# Shaping a minibinder for the molybdopterin synthase catalytic subunit

Our target was the catalytic subunit of molybdopterin synthase from Opitutae, an enzyme of molybdenum cofactor biosynthesis. Its site included a helical stretch with E51, E52, L53, K56 and E57, strands bearing E48, W120, K122 and W132, and loops carrying F50 and P118.

The target sequence: MFLLTEQPIQPPLLKQSLLHHDCGGFASFEGWVRDWNEGRRVQSLLYESFEELALKEGEKVIEEARKRFPIRDVKAVHRTGHLELGEITIWIGVASRHREEAFMACRYAIDAIKARLPIWKKEFYLNGETAWVGCSHCSKLKQKNEATCTQ

We began with an 80-residue minibinder that met this surface through helices 2 and 3: MLEEFEEEVDANPGDEDALLEAARELVQELQEAREELADNEEEFDKLFKKFRKLMKRINKLVRKLDKKKEEKEEEKEDEQ

In silico complex, binder last:
């Protein structure tokens, strides 16, 4: 399951929904709004997306994770709209019988979402300036065919 | 360039695959524009707003088409 939400992400509820008594492994990732990025002081963020395309591409990533790794369940939620410092931008959780596949699927999912989903980030700086931020590490390949590179 | 995408959307309001492909091309064009306008945030912001409007139109059409598919699948299940 991949979802977009304008509401604050609530990890305890998401984690509880992934509890399976045949699973001894759980791994998760949380992205946070930081107050510093590439030499500038960040005050807040805005996330924009093409929702229908993002939902379809996100579900493909989830299905790929389920096919590639022997996991029991996986959920990912990306926040959209305006976020303050320390708020969760994305949450991913994976439940599996053993820890190794949970880590592998969680890593796969976050990397694929950041590489493929059409989600853009606008940073708001303390000096009143703003910027739409691209991923400096992945700008050259991922811009040709699929998704924006987002943080 | 946006005019070409607007024409594509207007010509294919019932073709979900064409609408999603147009959306993918818009995403790629916006990403290229980010690089071309790396030092001109005001100009990129104006462009983003224009792309956002077109993307919202595509969202509405795709949601409508997906809802029709869901209703048709429910009808087939009820007949079995």
């Amino acid at each position: 399951m991949f979802l977009l939400t304008e509401q604050p992400i609530q990890p305890p509820l998401l984690k509880q929904s992934l509890l399976h008594h045949d699973c001894g492994g759980f791994a998760s990732f949380e992205g946070w709004v930081r107050d510093w990025n590439e030499g500038r002081r960040v005050q807040s963020l805005l996330y924009e997306s093409f929702e229908e395309l993002a939902l379809k591409e996100g579900e493909k990533v989830i299905e790929e994770a389920r096919k590639r790794f022997p996991i029991r369940d996986v959920k990912a939620v990306h926040r959209t709209g305006h976020l303050e410092l320390g708020e969760i931008t994305i949450w991913i959780g994976v439940a599996s019988r053993h820890r190794e596949e949970a880590f592998m699927a969680c890593r796969y999912a976050i990397d694929a979402i950041k590489a493929r989903l059409p989600i853009w980030k606008k940073e708001f700086y303390l000096n009143g300036e703003t910027a739409w931020v691209g991923c400096s590490h992945c700008s050259k390949l991922k811009q040709k065919n699929e998704a924006t590179c987002t943080q | 360039m946006l005019e070409e995408f607007e024409e594509e959307v207007d010509a294919n309001p019932g073709d979900e695959d064409a609408l999603l492909e147009a959306a993918r091309e818009l995403v790629q064009e916006l990403q290229e524009a980010r690089e071309e306008l790396a030092d001109n945030e005001e100009e990129f912001d104006k462009l983003f707003k224009k792309f956002r409007k077109l993307m919202k139109r595509i969202n509405k059409l795709v949601r409508k088409l997906d809802k029709k598919k869901e209703e048709k699948e429910e009808e087939k299940e009820d007949e079995q």

Every structure and outcome here was computed, and none was tested experimentally. Each mutant was made from, and compared with, the best design so far, the incumbent. All changes were in the binder.

## E16D/R24T

In helix 2, E16 formed a salt bridge with target K56, while R24 lay against target L53 and paired with E57. Predicted affinity fell sharply. Both salt bridges vanished, probably because aspartate was too short and threonine both short and uncharged.

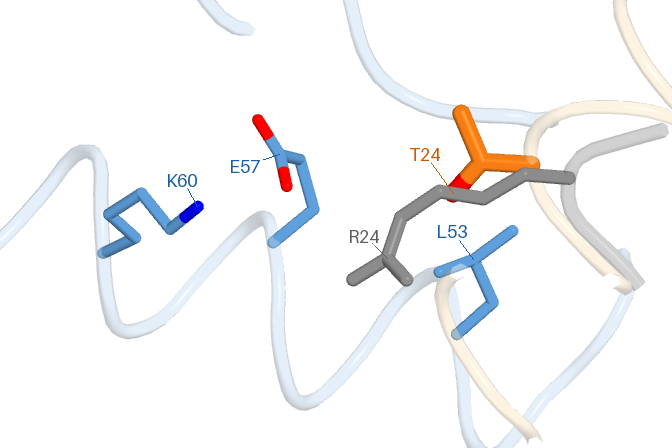
R24T near target L53, E57 and K60, with the old side chain gray, the new one orange and target residues blue. Here and below, any dashes link polar atoms that lie close in one sampled model; the text goes by what most predictions agree on, which may be fewer bonds.

## E41Q/N59D

In helix 3, E41 touched target A131 and hydrogen-bonded to the W132 backbone, and N59 bonded to the backbone of target E52. The mutant was expected to bind less tightly. The pose shifted, and although D59 gained contacts, Q41 lacked the backbone bond and binder D45 lost its partners. An added acid beside target E51 and E52 may have been unwelcome.

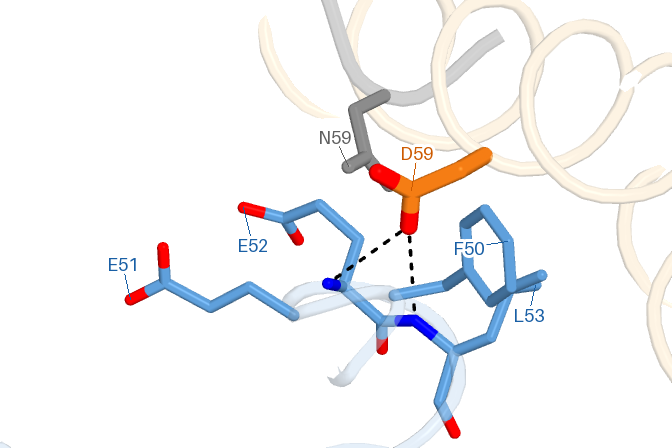
N59D beside target F50, E51, E52 and L53.

## V27T/E35Y

In helix 2, V27 rested on target P118 and E35 hydrogen-bonded to target Q143. Modelled binding deteriorated. Y35 found target K140, but T27 only grazed its neighbors and the binder moved. A hydroxyl perhaps suited that nonpolar spot poorly.

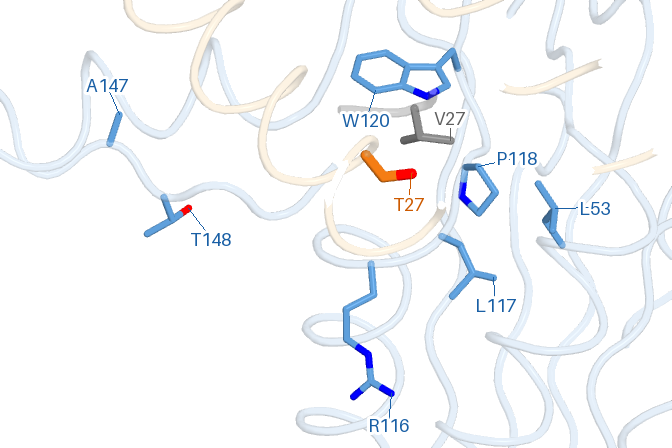
V27T near target R116, L117, P118 and W120.

## E41Q/D45E

Next, the change at E41, beside target A131 and W132, was paired with one at D45, which bridged to target K122 and hydrogen-bonded to W132. The complex was predicted to form about as readily. Both replacements kept those interactions, suggesting that position 41 needed no charge and position 45 accepted a longer acid. The incumbent stayed.

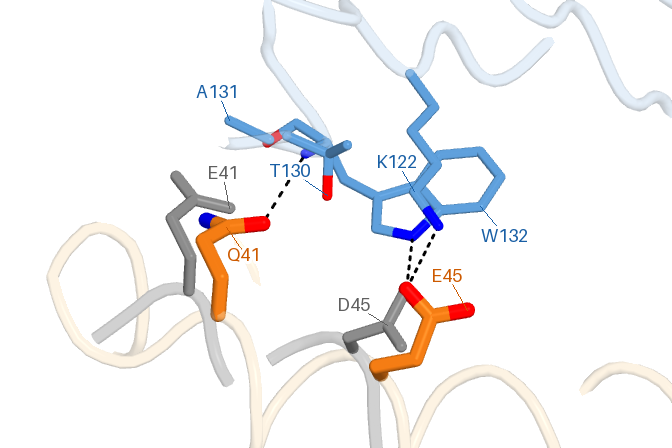
E41Q/D45E with target K122, T130, A131 and W132.

## E41D/F44L

Both E41 and F44 engaged target W132, through its backbone and by packing, respectively. Computed affinity declined. The pose shifted and neither replacement held W132, plausibly because both were smaller.

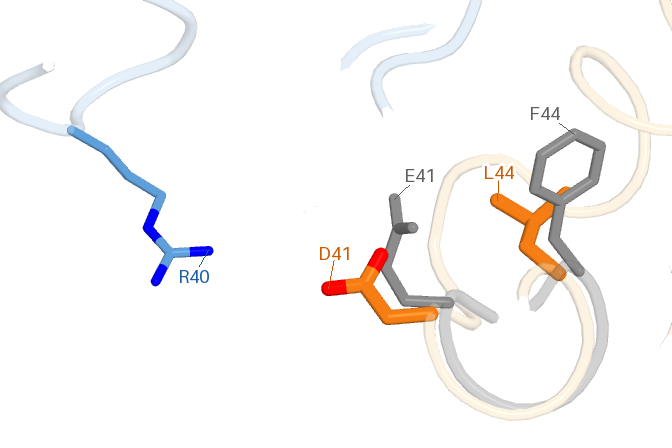
E41D/F44L near target R40, with the old binder laid onto the new pose.

## R34I/E35G

From helix 2, R34 hydrogen-bonded to the backbone of target W132, and E35 to target Q143. We could expect much weaker binding from this mutant. Both bonds disappeared as the binder moved. Neither new side chain could hydrogen-bond, and glycine may also have loosened the helix.

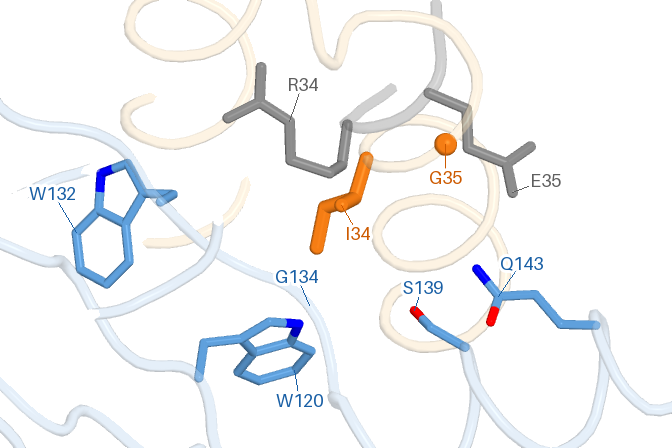
R34I/E35G near target W120, W132, G134 and Q143.

## L20F/L26M

In helix 2, L20 lay against target L53 and K56, while L26 had no steady partner. Predicted binding improved, making this the incumbent. F20 also reached target E52, and binder L30 met target F50, though the salt bridges to target K56 were lost. M26 made no steady contact yet, so the ring's broader coverage was a plausible, unproven explanation.

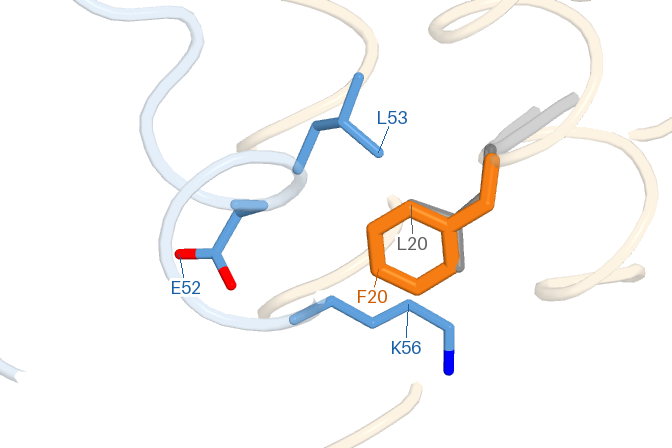
L20F against target E52, L53 and K56.

## E32A/R52M

E32, in helix 2, had no steady target contact, whereas R52, in helix 3, formed a salt bridge with target E48. The complex was predicted to form more readily, and both changes were carried forward. A32 remained out of contact, while M52 settled against target F50. Covering that aromatic ring may have been worth more than an exposed ion pair.

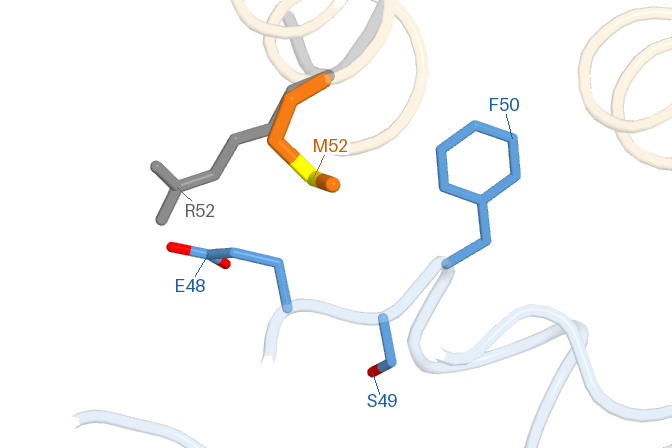
R52M with target E48, S49 and F50.

## Q31N/E41Q

Q31, in helix 2, merely brushed target W120, H137 and K140, and E41 now touched only target A131. Computed affinity rose, giving a new incumbent. N31 hydrogen-bonded to target W120 and touched T150, while Q41 restored the bond to the target's W132 backbone. These polar contacts probably helped, though E41Q had brought no gain in its earlier pairings.

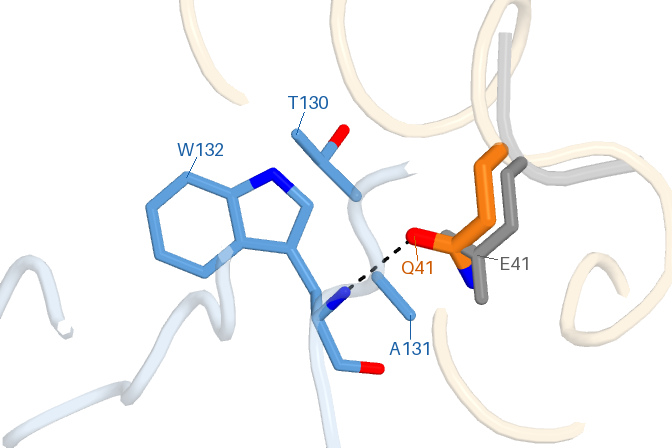
E41Q beside target T130, A131 and W132.

## A23G/E77S

A23, in helix 2, sat against target L53, and E77, late in helix 3, had no steady partner. The mutant was expected to bind about as tightly, so the incumbent stayed. G23 scarcely touched the target and S77 remained free. Helix 2 lost packing on target F50 while helix 3 gained some, perhaps in compensation.

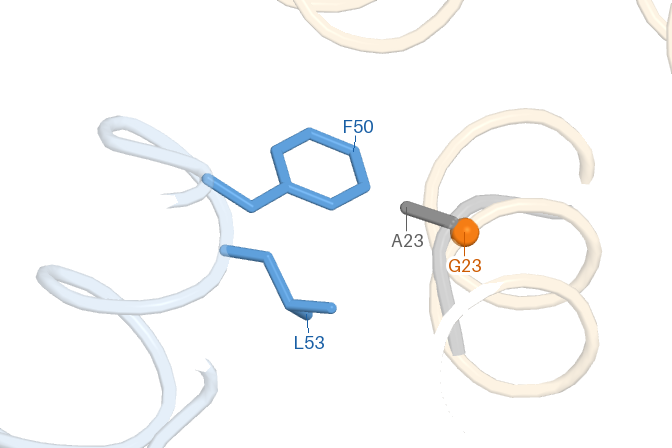
A23G near target F50 and L53.

## A23L/M26R

A23 touched target L53, and M26 had by now come to rest on target F50. Modelled binding deteriorated badly. L23 reached F50, but R26 found no steady partner, and binder V27 and L30 lost that ring. Crowding, a charge beside a nonpolar patch, or both could have been responsible.

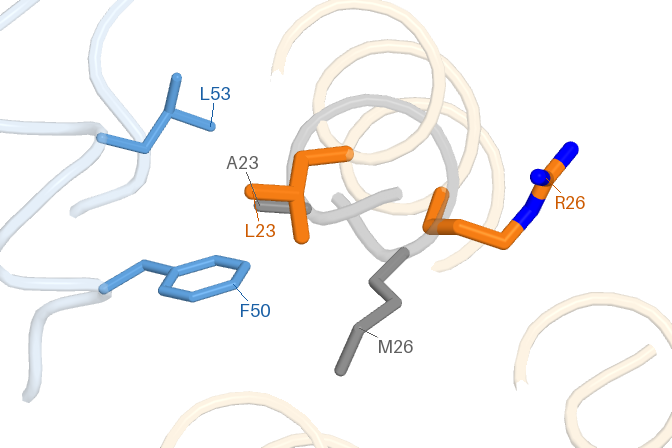
A23L/M26R near target F50 and L53.

## L30I/F48Y

L30, in helix 2, contacted target F50 and W120, while F48, in helix 3, contacted target E48, W120 and W132. The complex was predicted to form far less readily. In a shifted pose, I30 lost F50 and Y48 lost E48. This central packing apparently left little room for altered branching or an added hydroxyl.

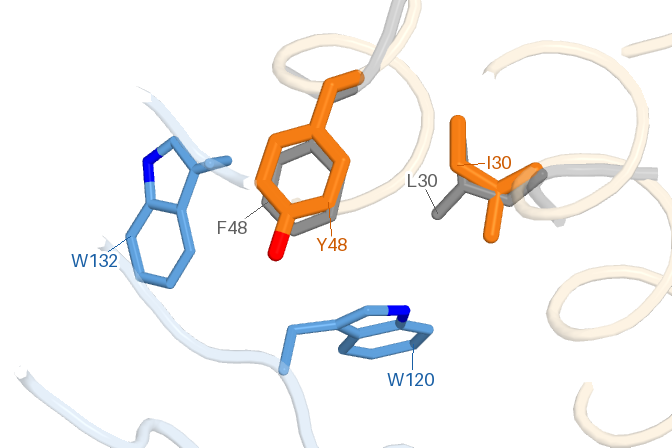
L30I/F48Y with target W120 and W132, the old binder laid onto the new pose.

## A23V/D45V

A23 rested on target L53, and D45 held target K122 and W132. Predicted affinity dropped steeply. V23 added a contact with target P118, but V45 held nothing and the pose moved. Losing the acid was a likely cause, though bulk at 23 may have contributed.

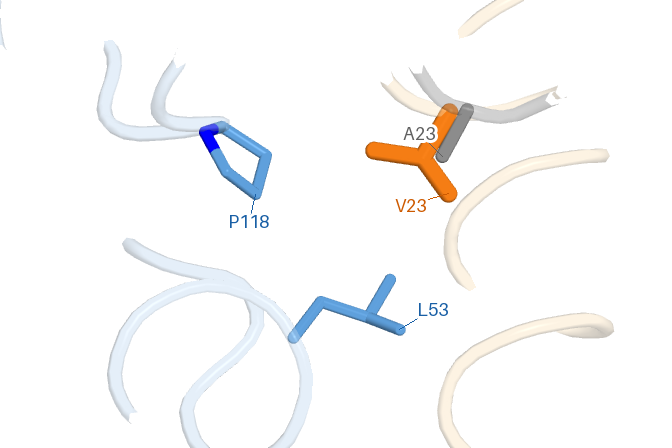
A23V with target L53 and P118, the old binder laid onto the new pose.

## R34K/F51Y

R34 now lay on target W132 and bonded to the T150 backbone, while F51, in helix 3, only grazed target F50. The binder was expected to hold far less tightly. It shifted, K34 kept neither interaction, and Y51 had no steady partner. Positive charge alone may not have replaced arginine's flat, hydrogen-bonding tip.

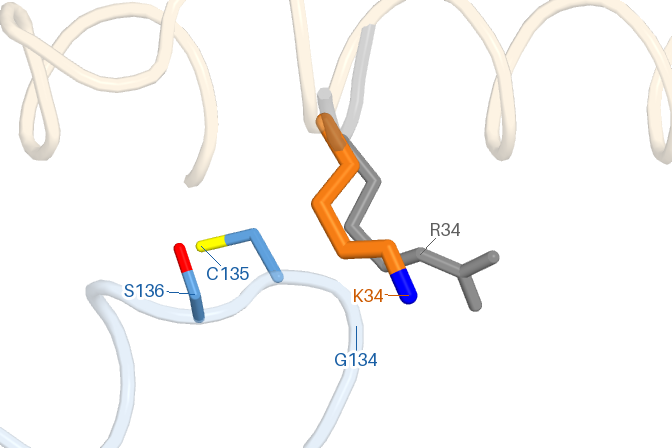
R34K near target G134, C135 and S136, with the old binder laid onto the new pose.

## F48A/R63M

F48 spanned target E48, W120 and W132, and R63, farther along helix 3, paired with target E51 and E52. Computed binding weakened greatly. The pose moved, A48 retained only W132, and M63 made no salt bridges. Removing either the ring or the charge could have unseated the helix.

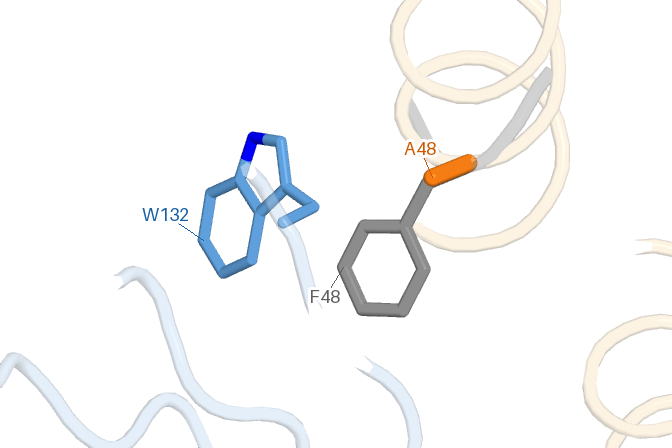
F48A beside target W132, with the old binder laid onto the new pose.

## L30W/D45I

L30 lay between target F50 and W120, and D45 engaged target K122 and W132. The models had this complex forming much less readily. The binder shifted, W30 kept only W120, and I45 lost both partners. Tryptophan was perhaps too bulky, and isoleucine could not pair with lysine.

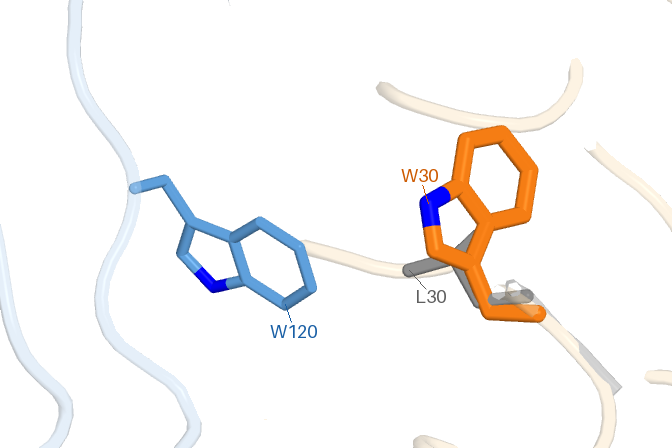
L30W beside target W120, with the old binder laid onto the new pose.

## L30I/R34P

L30 touched target F50 and W120, and R34 held target W132 and T150. Predicted affinity fell far below the incumbent's. In the altered pose, I30 again missed F50, and P34 met target H137 instead of arginine's partners. Proline probably also distorted helix 2.

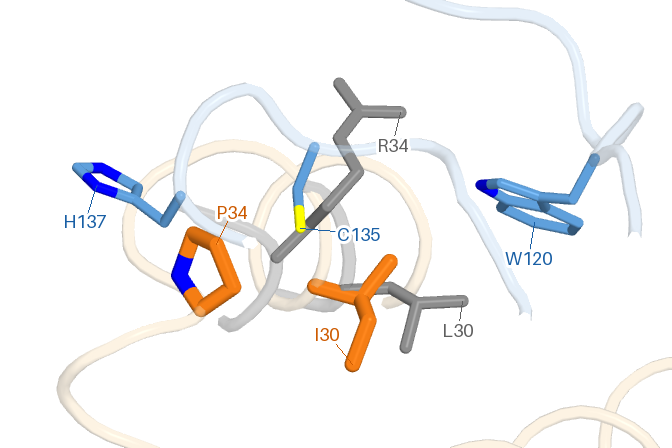
L30I/R34P near target W120, C135 and H137, with the old binder laid onto the new pose.

## What this target wanted

The best design carried L20F/L26M/Q31N/E32A/E41Q/R52M. Its interface was confidently modelled, and it was predicted to bind far better than the starting design.

Its sequence: MLEEFEEEVDANPGDEDALFEAAREMVQELNAAREELADNQEEFDKLFKKFMKLMKRINKLVRKLDKKKEEKEEEKEDEQ

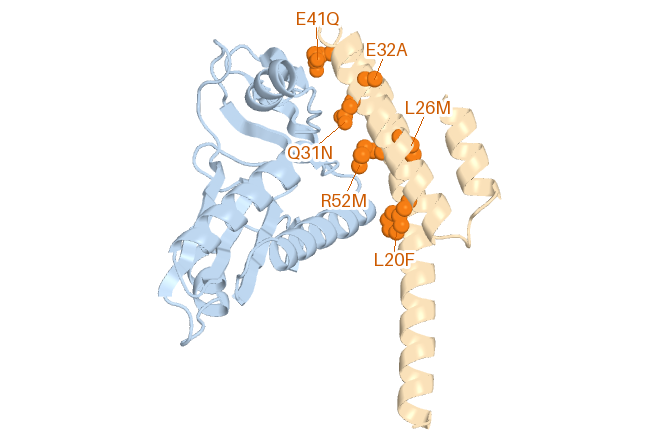
The final complex, with the target pale blue, the binder pale orange and side chains that differ from the start as orange spheres.

Because changes came in pairs, lessons about single positions remained inferences. The predictions favored a nonpolar center, with binder M26, V27, L30, M52 and M55 around target F50, and binder F44 and F48 against target W132, F48 also reaching W120. Near target L53, they favored an aromatic ring at binder position 20 and a small residue at 23.

Around that center, they favored polar side chains of suitable reach: binder N31 for target W120, R34 for the target's T150 backbone, Q41 and N59 for the target's W132 and E52 backbones, and an acid at 45 for target K122. Binder R24 and R63 complemented the target's acidic helix.

The predictions argued against reshaping binder L30 or F48, replacing R34, enlarging A23, making position 45 nonpolar, or putting charge at 26 or an acid at 59.